# Fitting a nanobody to a bacterial prolyl isomerase

A tryptophan sits among aromatic and aliphatic side chains in a pocket of our target, a bacterial peptidyl-prolyl cis-trans isomerase. Loops and charged residues surround it.

Target sequence: MTALKLEDTQVGTGPEAITGDTVEVHYIGRLADGKQFDTSCDRGQPFSFRLGAGQVIPGWDSGIVGMKVGGKRRLFIPANLAYGAASPSPDIPANSPLIFDVELLKVTKP

Starting nanobody (VHH) sequence: QVQLVESGGGLVQAEGSLRLSCLVSGDILYIIYMGWYRQAPGKQREFVARITWLNSTYYADSVRGRFTISKDNSKKTLYLQMGSLQPEDTAVYYCRLYARGDYWGQGTQVTVSS

The two are predicted to dock like this:
């Protein structure tokens, strides 16, 4: 995995997310071998952030732009757009590419 | 410049509670995780707790169930709620932020008396 790859598994019909918007998402995070390391669903609430503001990993800031509310997108994120050489938990080795399934739930314009 | 400033340390009796704060000053992008480490006199610095950008938390076995890490992004502040404190928890506690760089605070002393 050498570049960010995006795959829309469902195209939404609601508002489009662009840089500067606040977005709410559900996500499932997996290693390249398919093993899940995290999900917003187990926490019972969506994850909220300002798109393009560096509050998330670079692969999310680039990869979520253009989703529409109700949409689902798979992000294939190379390590340098994720954690690089860092290992933030025992479950995520250094230099891991990541796969995120993201569902866009809400867009709030600035 | 990014700076981490810890506060909330002090002297507390065993079984007591204390909340440490770490204020992040400056602009920092793409934070991977923040955490707490501690160093007792004559010992190496050891991991205490970590919280990732997705709010996943991890704890050293010695503190699991007694300490809670949390953050408040609007206040740019990391917290460590310490409960059921024991003399073995006596140490200097350091805040860490890992992003494009690796940043450490200067530490705050926690002393637990019997």
């Amino acid at each position: 995995m050498t570049a960010l790859k995006l795959e829309d598994t469902q195209v939404g019909t609601g508002p489009e997310a662009i840089t500067g918007d606040t977005v709410e998402v559900h996500y499932i995070g997996r290693l390249a071998d398919g093993k899940q390391f995290d999900t917003s669903c187990d926490r019972g609430q969506p994850f909220s952030f300002r798109l393009g503001a560096g509050q998330v990993i670079p692969g999310w800031d680039s990869g979520i732009v253009g989703m529409k509310v109700g949409g689902k997108r798979r992000l294939f994120i190379p390590a340098n757009l994720a954690y690089g050489a860092a290992s933030p938990s025992p479950d995520i080795p250094a230099n891991s590419p990541l796969i995120f399934d993201v569902e866009l739930l809400k867009v709030t314009k600035p | 410049q990014v700076q981490l400033v810890e506060s909330g340390g002090g002297l507390v009796q065993a079984e007591g509670s204390l909340r440490l704060s770490c204020l992040v000053s400056g602009d920092i992008l793409y934070i991977i995780y923040m955490g707490w480490y501690r160093q007792a006199p004559g010992k190496q610095r050891e991991f205490v707790a970590r919280i990732t950008w997705l709010n996943s938390t991890y704890y050293a076995d010695s503190v699991r169930g007694r300490f809670t890490i949390s953050k408040d992004n609007s206040k740019k502040t990391l917290y460590l709620q310490m409960g059921s404190l024991q003399p073995e928890d006596t140490a200097v506690y350091y805040c860490r932020l890992y992003a494009r760089g690796d940043y450490w605070g200067q530490g705050t002393q926690v002393t637990v008396s019997s």

Numbering is sequential along each chain and follows no antibody scheme. The tryptophan is target W60, and the binder reaches it with W53 and L54 of CDR2. CDR1 lies against the target loops around G54 and P88, while CDR3 touches target A86.

All structures and outcomes here are computed, and none has been confirmed by experiment. Each variant mutates the reference, meaning the best binder so far, and its mutations are kept only if it ranks higher.

## 1. I32->A and L54->I

Problem: What happens if we make I32->A in CDR1 and L54->I in CDR2?

Solution: Predicted binding is greatly reduced. In the reference, I32 rests on target Y83 and P88, and L54 nestles among target Y27, F47, W60 and F100. The variant cannot be placed reliably. Alanine's shorter reach and isoleucine's earlier branch could each spoil the fit.

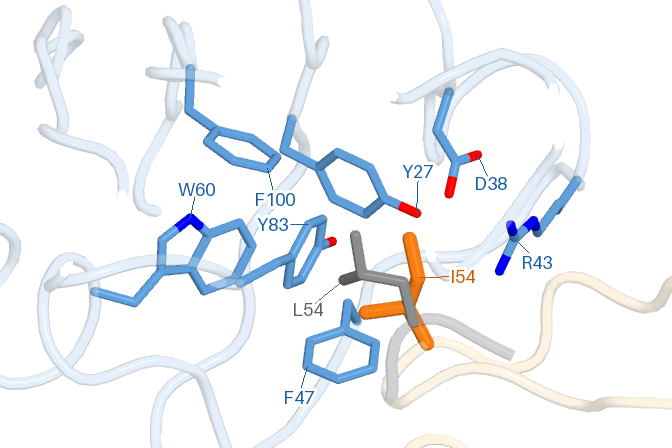
L54->I is overlaid on the reference pose near target Y27, F47 and W60, with the old side chain gray, the new one orange and target residues blue. Only one of the repeated predictions is pictured each time, with dashes for its possible hydrogen bonds; some don't hold up in repeat predictions, and the text doesn't count them.

## 2. Y30->R and Y33->K

Problem: How does CDR1 respond to the positive charges of Y30->R and Y33->K?

Solution: The variant ranks far lower, with no dependable placement. Binder Y30 lies against target G54, I57 and P58, and binder Y33 against target P88. Aromatic rings sit well on prolines, and flexible, charged chains are probably poor substitutes.

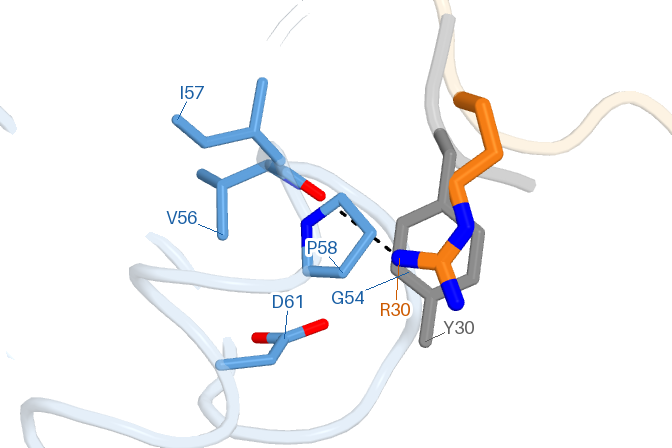
Y30->R is shown beside target G54, I57, P58 and D61.

## 3. L54->F and S56->Y

Problem: Suppose CDR2 gains aromatic rings through L54->F and S56->Y. What follows?

Solution: Computed binding goes down sharply, and the arrangement becomes uncertain. Phenylalanine may crowd the pocket that leucine occupies, while tyrosine may be too large to preserve serine's hydrogen bonds to target D38 and R43.

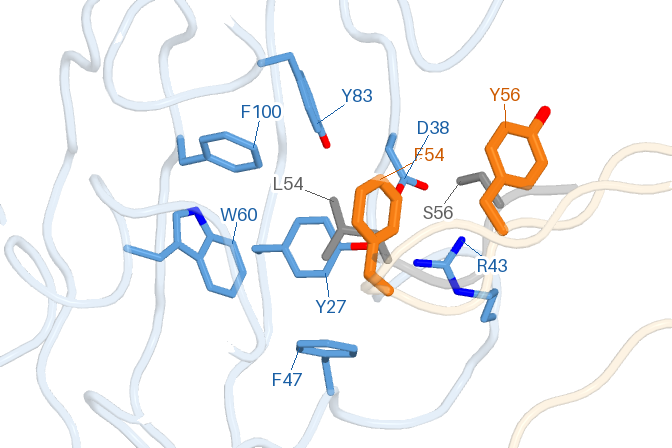
L54->F and S56->Y appear with target D38, R43, F47 and W60.

## 4. Y30->N and Y98->W

Problem: What comes of shrinking a CDR1 residue with Y30->N and enlarging a CDR3 residue with Y98->W?

Solution: The pair comes out far behind in the prediction. Binder N30 keeps the backbone hydrogen bond to target G54, still touches P58 and gains a bond to the backbone of V56, but loses tyrosine's packing against G54 and I57. Binder W98 meets target A86 as before. The lost packing is a plausible cause, though neither mutation is isolated.

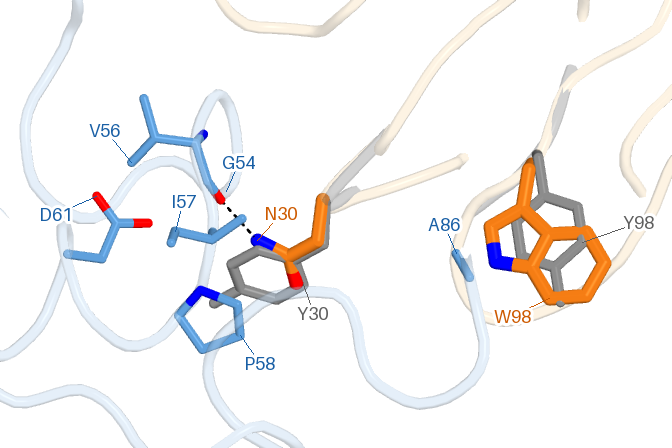
Y30->N and Y98->W are drawn with target G54, V56, I57, P58 and A86.

## 5. Y30->N and N55->E

Problem: And if Y30->N is paired with N55->E in CDR2?

Solution: This variant also ranks far lower, now without a trustworthy structure. Binder N55 only grazes target R43 and F47 in the reference. Suspicion falls again on removing the Y30 ring, although glutamate may add its own cost.

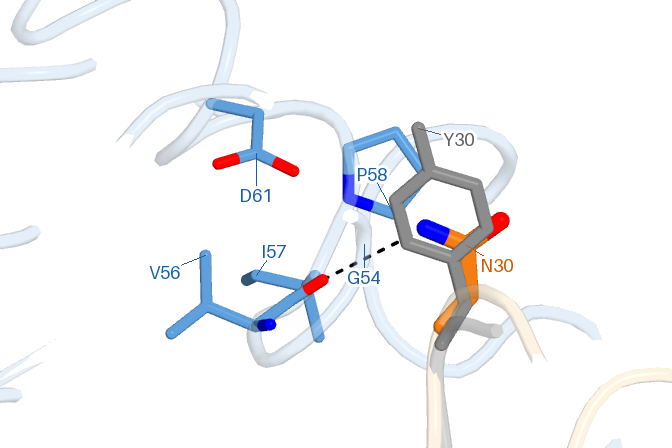
Y30->N is seen near target G54, I57 and P58.

## 6. L54->G and N55->M

Problem: Where do L54->G and N55->M, which shift hydrophobic bulk along CDR2, leave the design?

Solution: Far behind in the prediction, with its position unresolved. Glycine removes the side chain that reaches target W60 and F100, and may loosen the loop. Methionine, at a position that hardly meets the target, apparently cannot compensate.

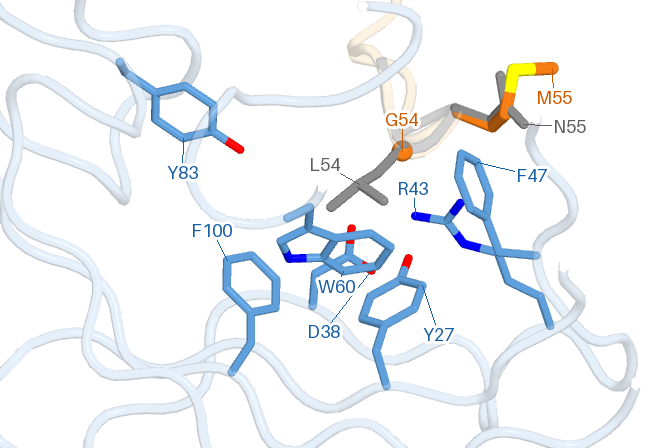
L54->G and N55->M are overlaid on the reference pose near target R43, F47, W60 and F100.

## 7. W53->F and Y98->W

Problem: What do the aromatic exchanges W53->F in CDR2 and Y98->W in CDR3 do?

Solution: Predicted binding is reduced, though less severely. Binder F53 still touches target V56, I57 and Y83, but loses F47, W60 and the hydrogen bond to Y83. Binder W98 adds target A85, and binder R50 gains packing against target P88 as binder I32 loses it. Tryptophan's larger ring and NH donor probably suit position 53 better.

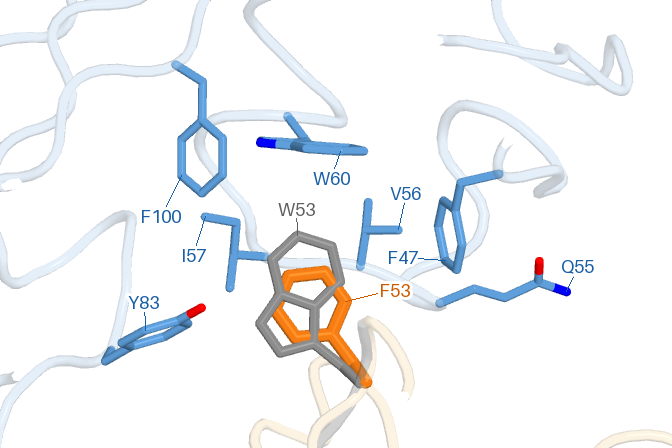
W53->F is shown among target F47, V56, I57, W60 and Y83.

## 8. Y33->H and Y98->M

Problem: How do Y33->H in CDR1 and Y98->M in CDR3 fare?

Solution: Computed binding goes down steeply. The original tyrosines touch target P88 and A86, respectively. Smaller, more polar histidine may cover the proline less well, but the modelled complex is too uncertain to confirm this.

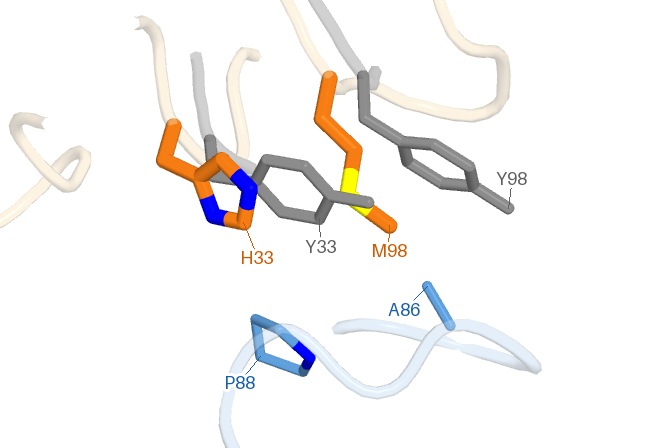
Y33->H and Y98->M appear beside target A86 and P88.

## 9. T52->D and S56->R

Problem: What happens when T52->D and S56->R bring opposite charges into CDR2?

Solution: Predicted binding is improved, and this becomes the reference. Where binder T52 only brushes target P88, aspartate hydrogen-bonds to target Y83. Binder R56 gives up serine's hydrogen bonds to target D38 and R43, but lies along F37 and D38, bonds to S89 and forms a salt bridge with D91.

Binder Y30 also gains a hydrogen bond to target D61. Together these gains seem to outweigh placing a positive charge near target R43, though neither mutation can claim sole credit.

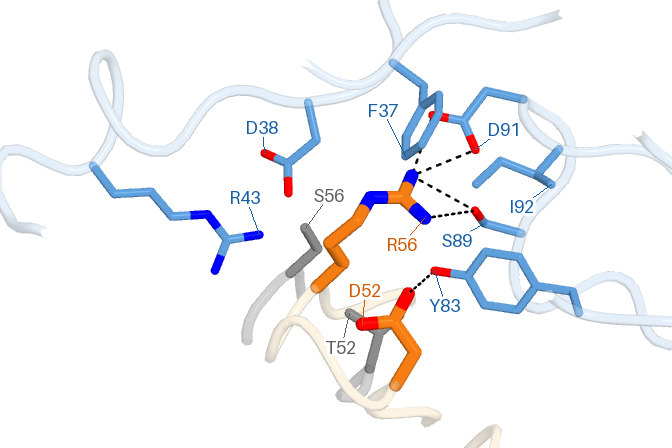
T52->D and S56->R are drawn with target F37, D38, R43, Y83, S89 and D91.

## 10. W53->Y and L54->V

Problem: How does the new reference take the smaller CDR2 side chains of W53->Y and L54->V?

Solution: The variant ranks much lower and finds no convincing orientation. Both original residues reach target W60 and F100, so shortening them probably leaves the hydrophobic pocket underfilled.

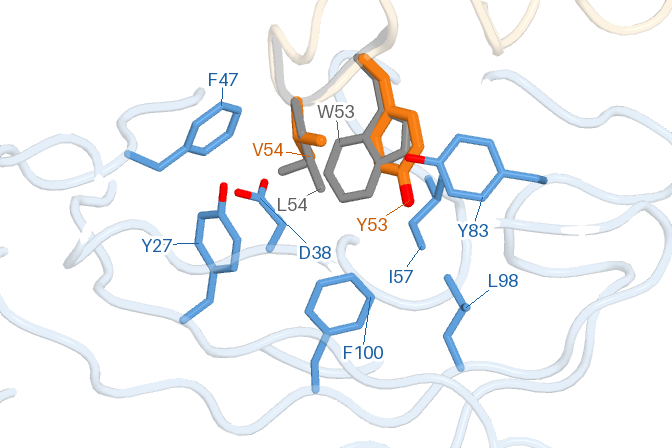
W53->Y and L54->V are overlaid on the reference pose near target Y27, F47, Y83 and F100.

## 11. Y30->T and R56->W

Problem: What should we expect from Y30->T in CDR1 with R56->W in CDR2?

Solution: Predicted binding is heavily reduced, and the new contacts cannot be trusted. Threonine likely cannot span target I57, P58 and D61 as tyrosine does, and neutral tryptophan cannot form arginine's salt bridge with target D91.

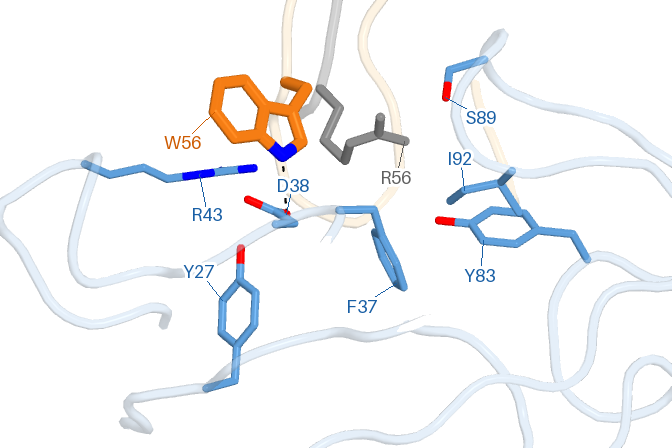
R56->W is seen with target F37, D38, R43 and S89.

## 12. L54->G and N55->M

Problem: With binder D52 and R56 now present, how do L54->G and N55->M behave?

Solution: They again come out far behind in the prediction, with no settled placement. The added polar contacts apparently cannot replace leucine's fit against target Y27, F47, W60 and F100, although methionine's effect remains unseparated.

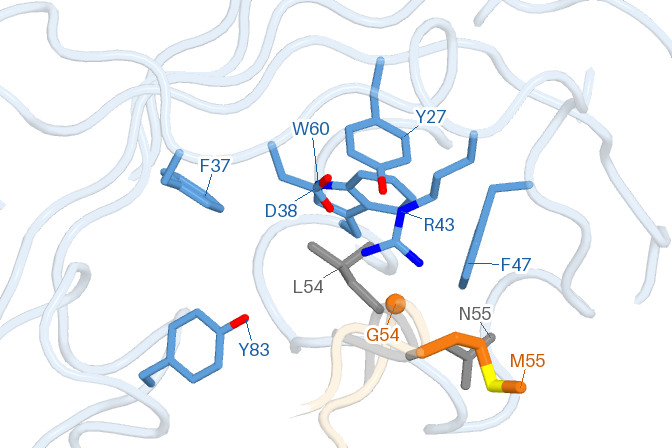
L54->G and N55->M are overlaid on the reference pose beside target Y27, F37, F47 and W60.

## 13. R50->T and Y58->N

Problem: What if both ends of CDR2 get shorter side chains, through R50->T and Y58->N?

Solution: Computed binding goes down a long way. Binder R50 hydrogen-bonds to the backbone of target P88, and binder Y58 leans on target S89 and P90. Neither replacement keeps a consistent contact, and binder R56 loses target F37. Holding this proline-rich loop seems to require reach.

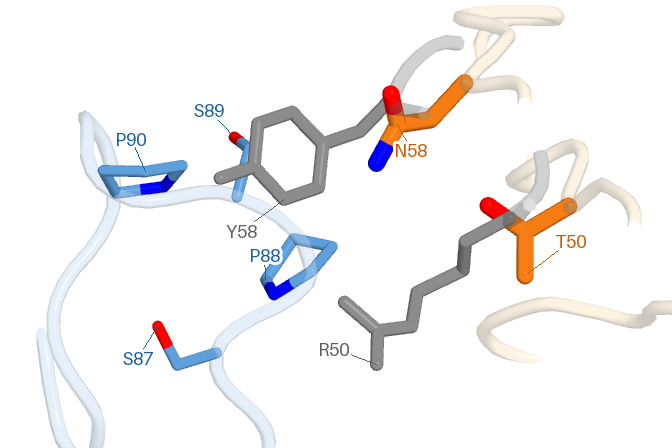
R50->T and Y58->N are shown along target S87, P88, S89 and P90.

## 14. L29->R and N55->G

Problem: How does L29->R in CDR1 combine with N55->G in CDR2?

Solution: The variant ranks higher and becomes the reference. Binder R29 keeps leucine's contact with target G54 and adds a hydrogen bond to the backbone of target G52. Binder G55 still skims target R43 but no longer F47. The new bond may help, or glycine may ease the turn beside binder L54.

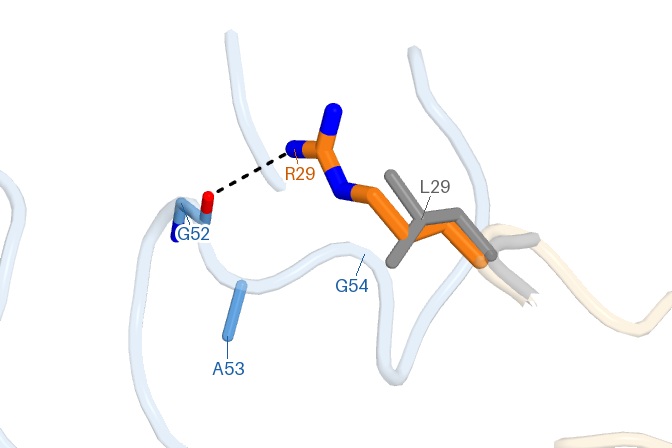
L29->R appears next to target G52, A53 and G54.

## 15. R50->F and G55->P

Problem: What results from putting rings into CDR2 with R50->F and G55->P?

Solution: Predicted binding is much reduced. Binder F50 touches target P88 and S89 but cannot supply arginine's hydrogen bonds to the S87 and P88 backbone. Binder P55 gains a backbone bond to target R43, and new packing appears elsewhere, yet binder W53 loses its bond to target Y83. Lost hydrogen bonds or a stiffened loop may outweigh the gains.

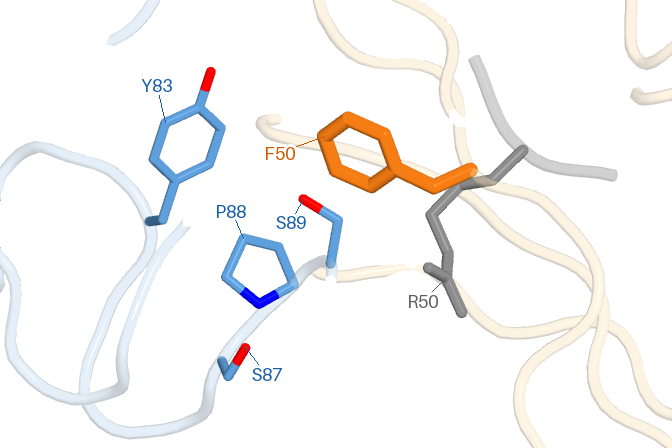
R50->F is drawn with target Y83, S87, P88 and S89.

## 16. Y30->F and Y58->F

Problem: Y30->F in CDR1 and Y58->F in CDR2 each remove a hydroxyl. With what effect?

Solution: The variant ranks far lower. Binder F30 retains target G54, I57 and P58 but loses the hydrogen bond to D61. Binder F58 keeps target P90 but loses S89, and binder R50 loses its bond to target S87. At least one hydroxyl seems to matter considerably.

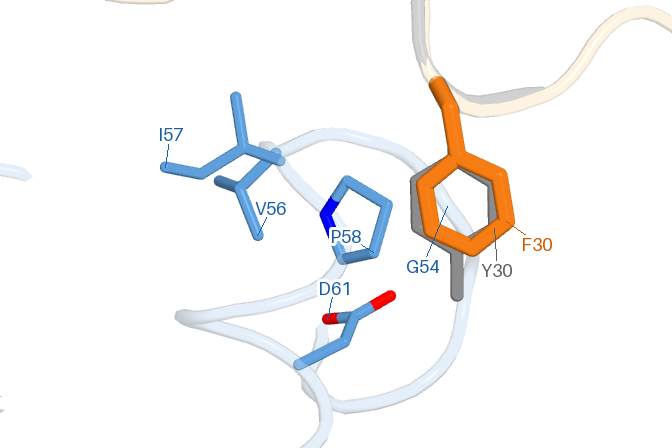
Y30->F is shown with target G54, I57, P58 and D61.

## 17. I32->L and Y98->M

Problem: Where do I32->L in CDR1 and Y98->M in CDR3 take us?

Solution: The pair comes out ahead in the prediction and is kept. Binder L32 touches target Y83 just as isoleucine does, while binder M98 has only a faint hold on target A86. Binder W53 regains target F47, but binder Y33 loses target A86 and binder R50 its bond to target S87. These contacts do not clearly explain the gain. Methionine's acceptance here does suggest that Y33->H is the likelier liability in variant 8.

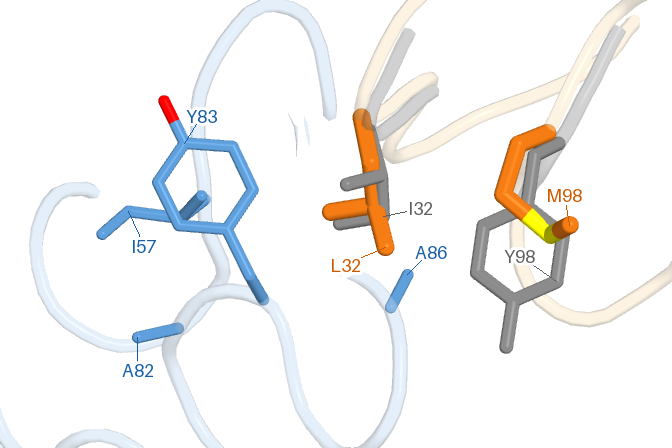
I32->L and Y98->M appear with target I57, A82, Y83 and A86.

## The resulting design

Variant 17 is the best overall, with predicted binding greatly improved over the start. It carries L29->R, I32->L, T52->D, N55->G, S56->R and Y98->M, and its interface is modelled with confidence.

Final sequence: QVQLVESGGGLVQAEGSLRLSCLVSGDIRYILYMGWYRQAPGKQREFVARIDWLGRTYYADSVRGRFTISKDNSKKTLYLQMGSLQPEDTAVYYCRLMARGDYWGQGTQVTVSS

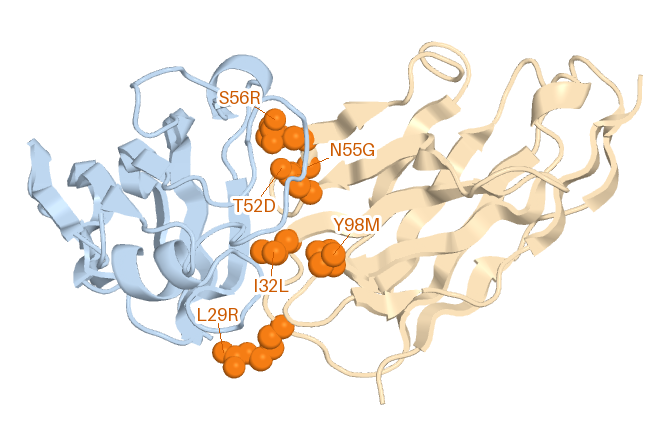
The whole final complex shows the target in pale blue and the binder in pale orange, with side chains that differ from the start as orange spheres.

## What this target wants from a binder

The predictions favor a closely fitted hydrophobic core, with binder W53 and L54 filling the pocket around target W60, and binder L32, D52 and W53 meeting target Y83.

Around that core, they favor side chains that combine packing with polar reach. Binder Y30 covers target I57 and P58 while bonding to D61, and binder R56 pairs with target D91. Binder Y33, R50 and Y58 hold the target loop from P88 to P90. Binder positions 29, 55 and 98 appear more adaptable, accepting arginine, glycine and methionine, respectively.

Because the mutations come in pairs, each single-position preference is an inference. With that caution, the predictions argue against resizing or rebranching binder residues 53 and 54, shrinking 32, replacing the tyrosines at 30, 33 and 58, or putting aromatic rings at 50 and 56.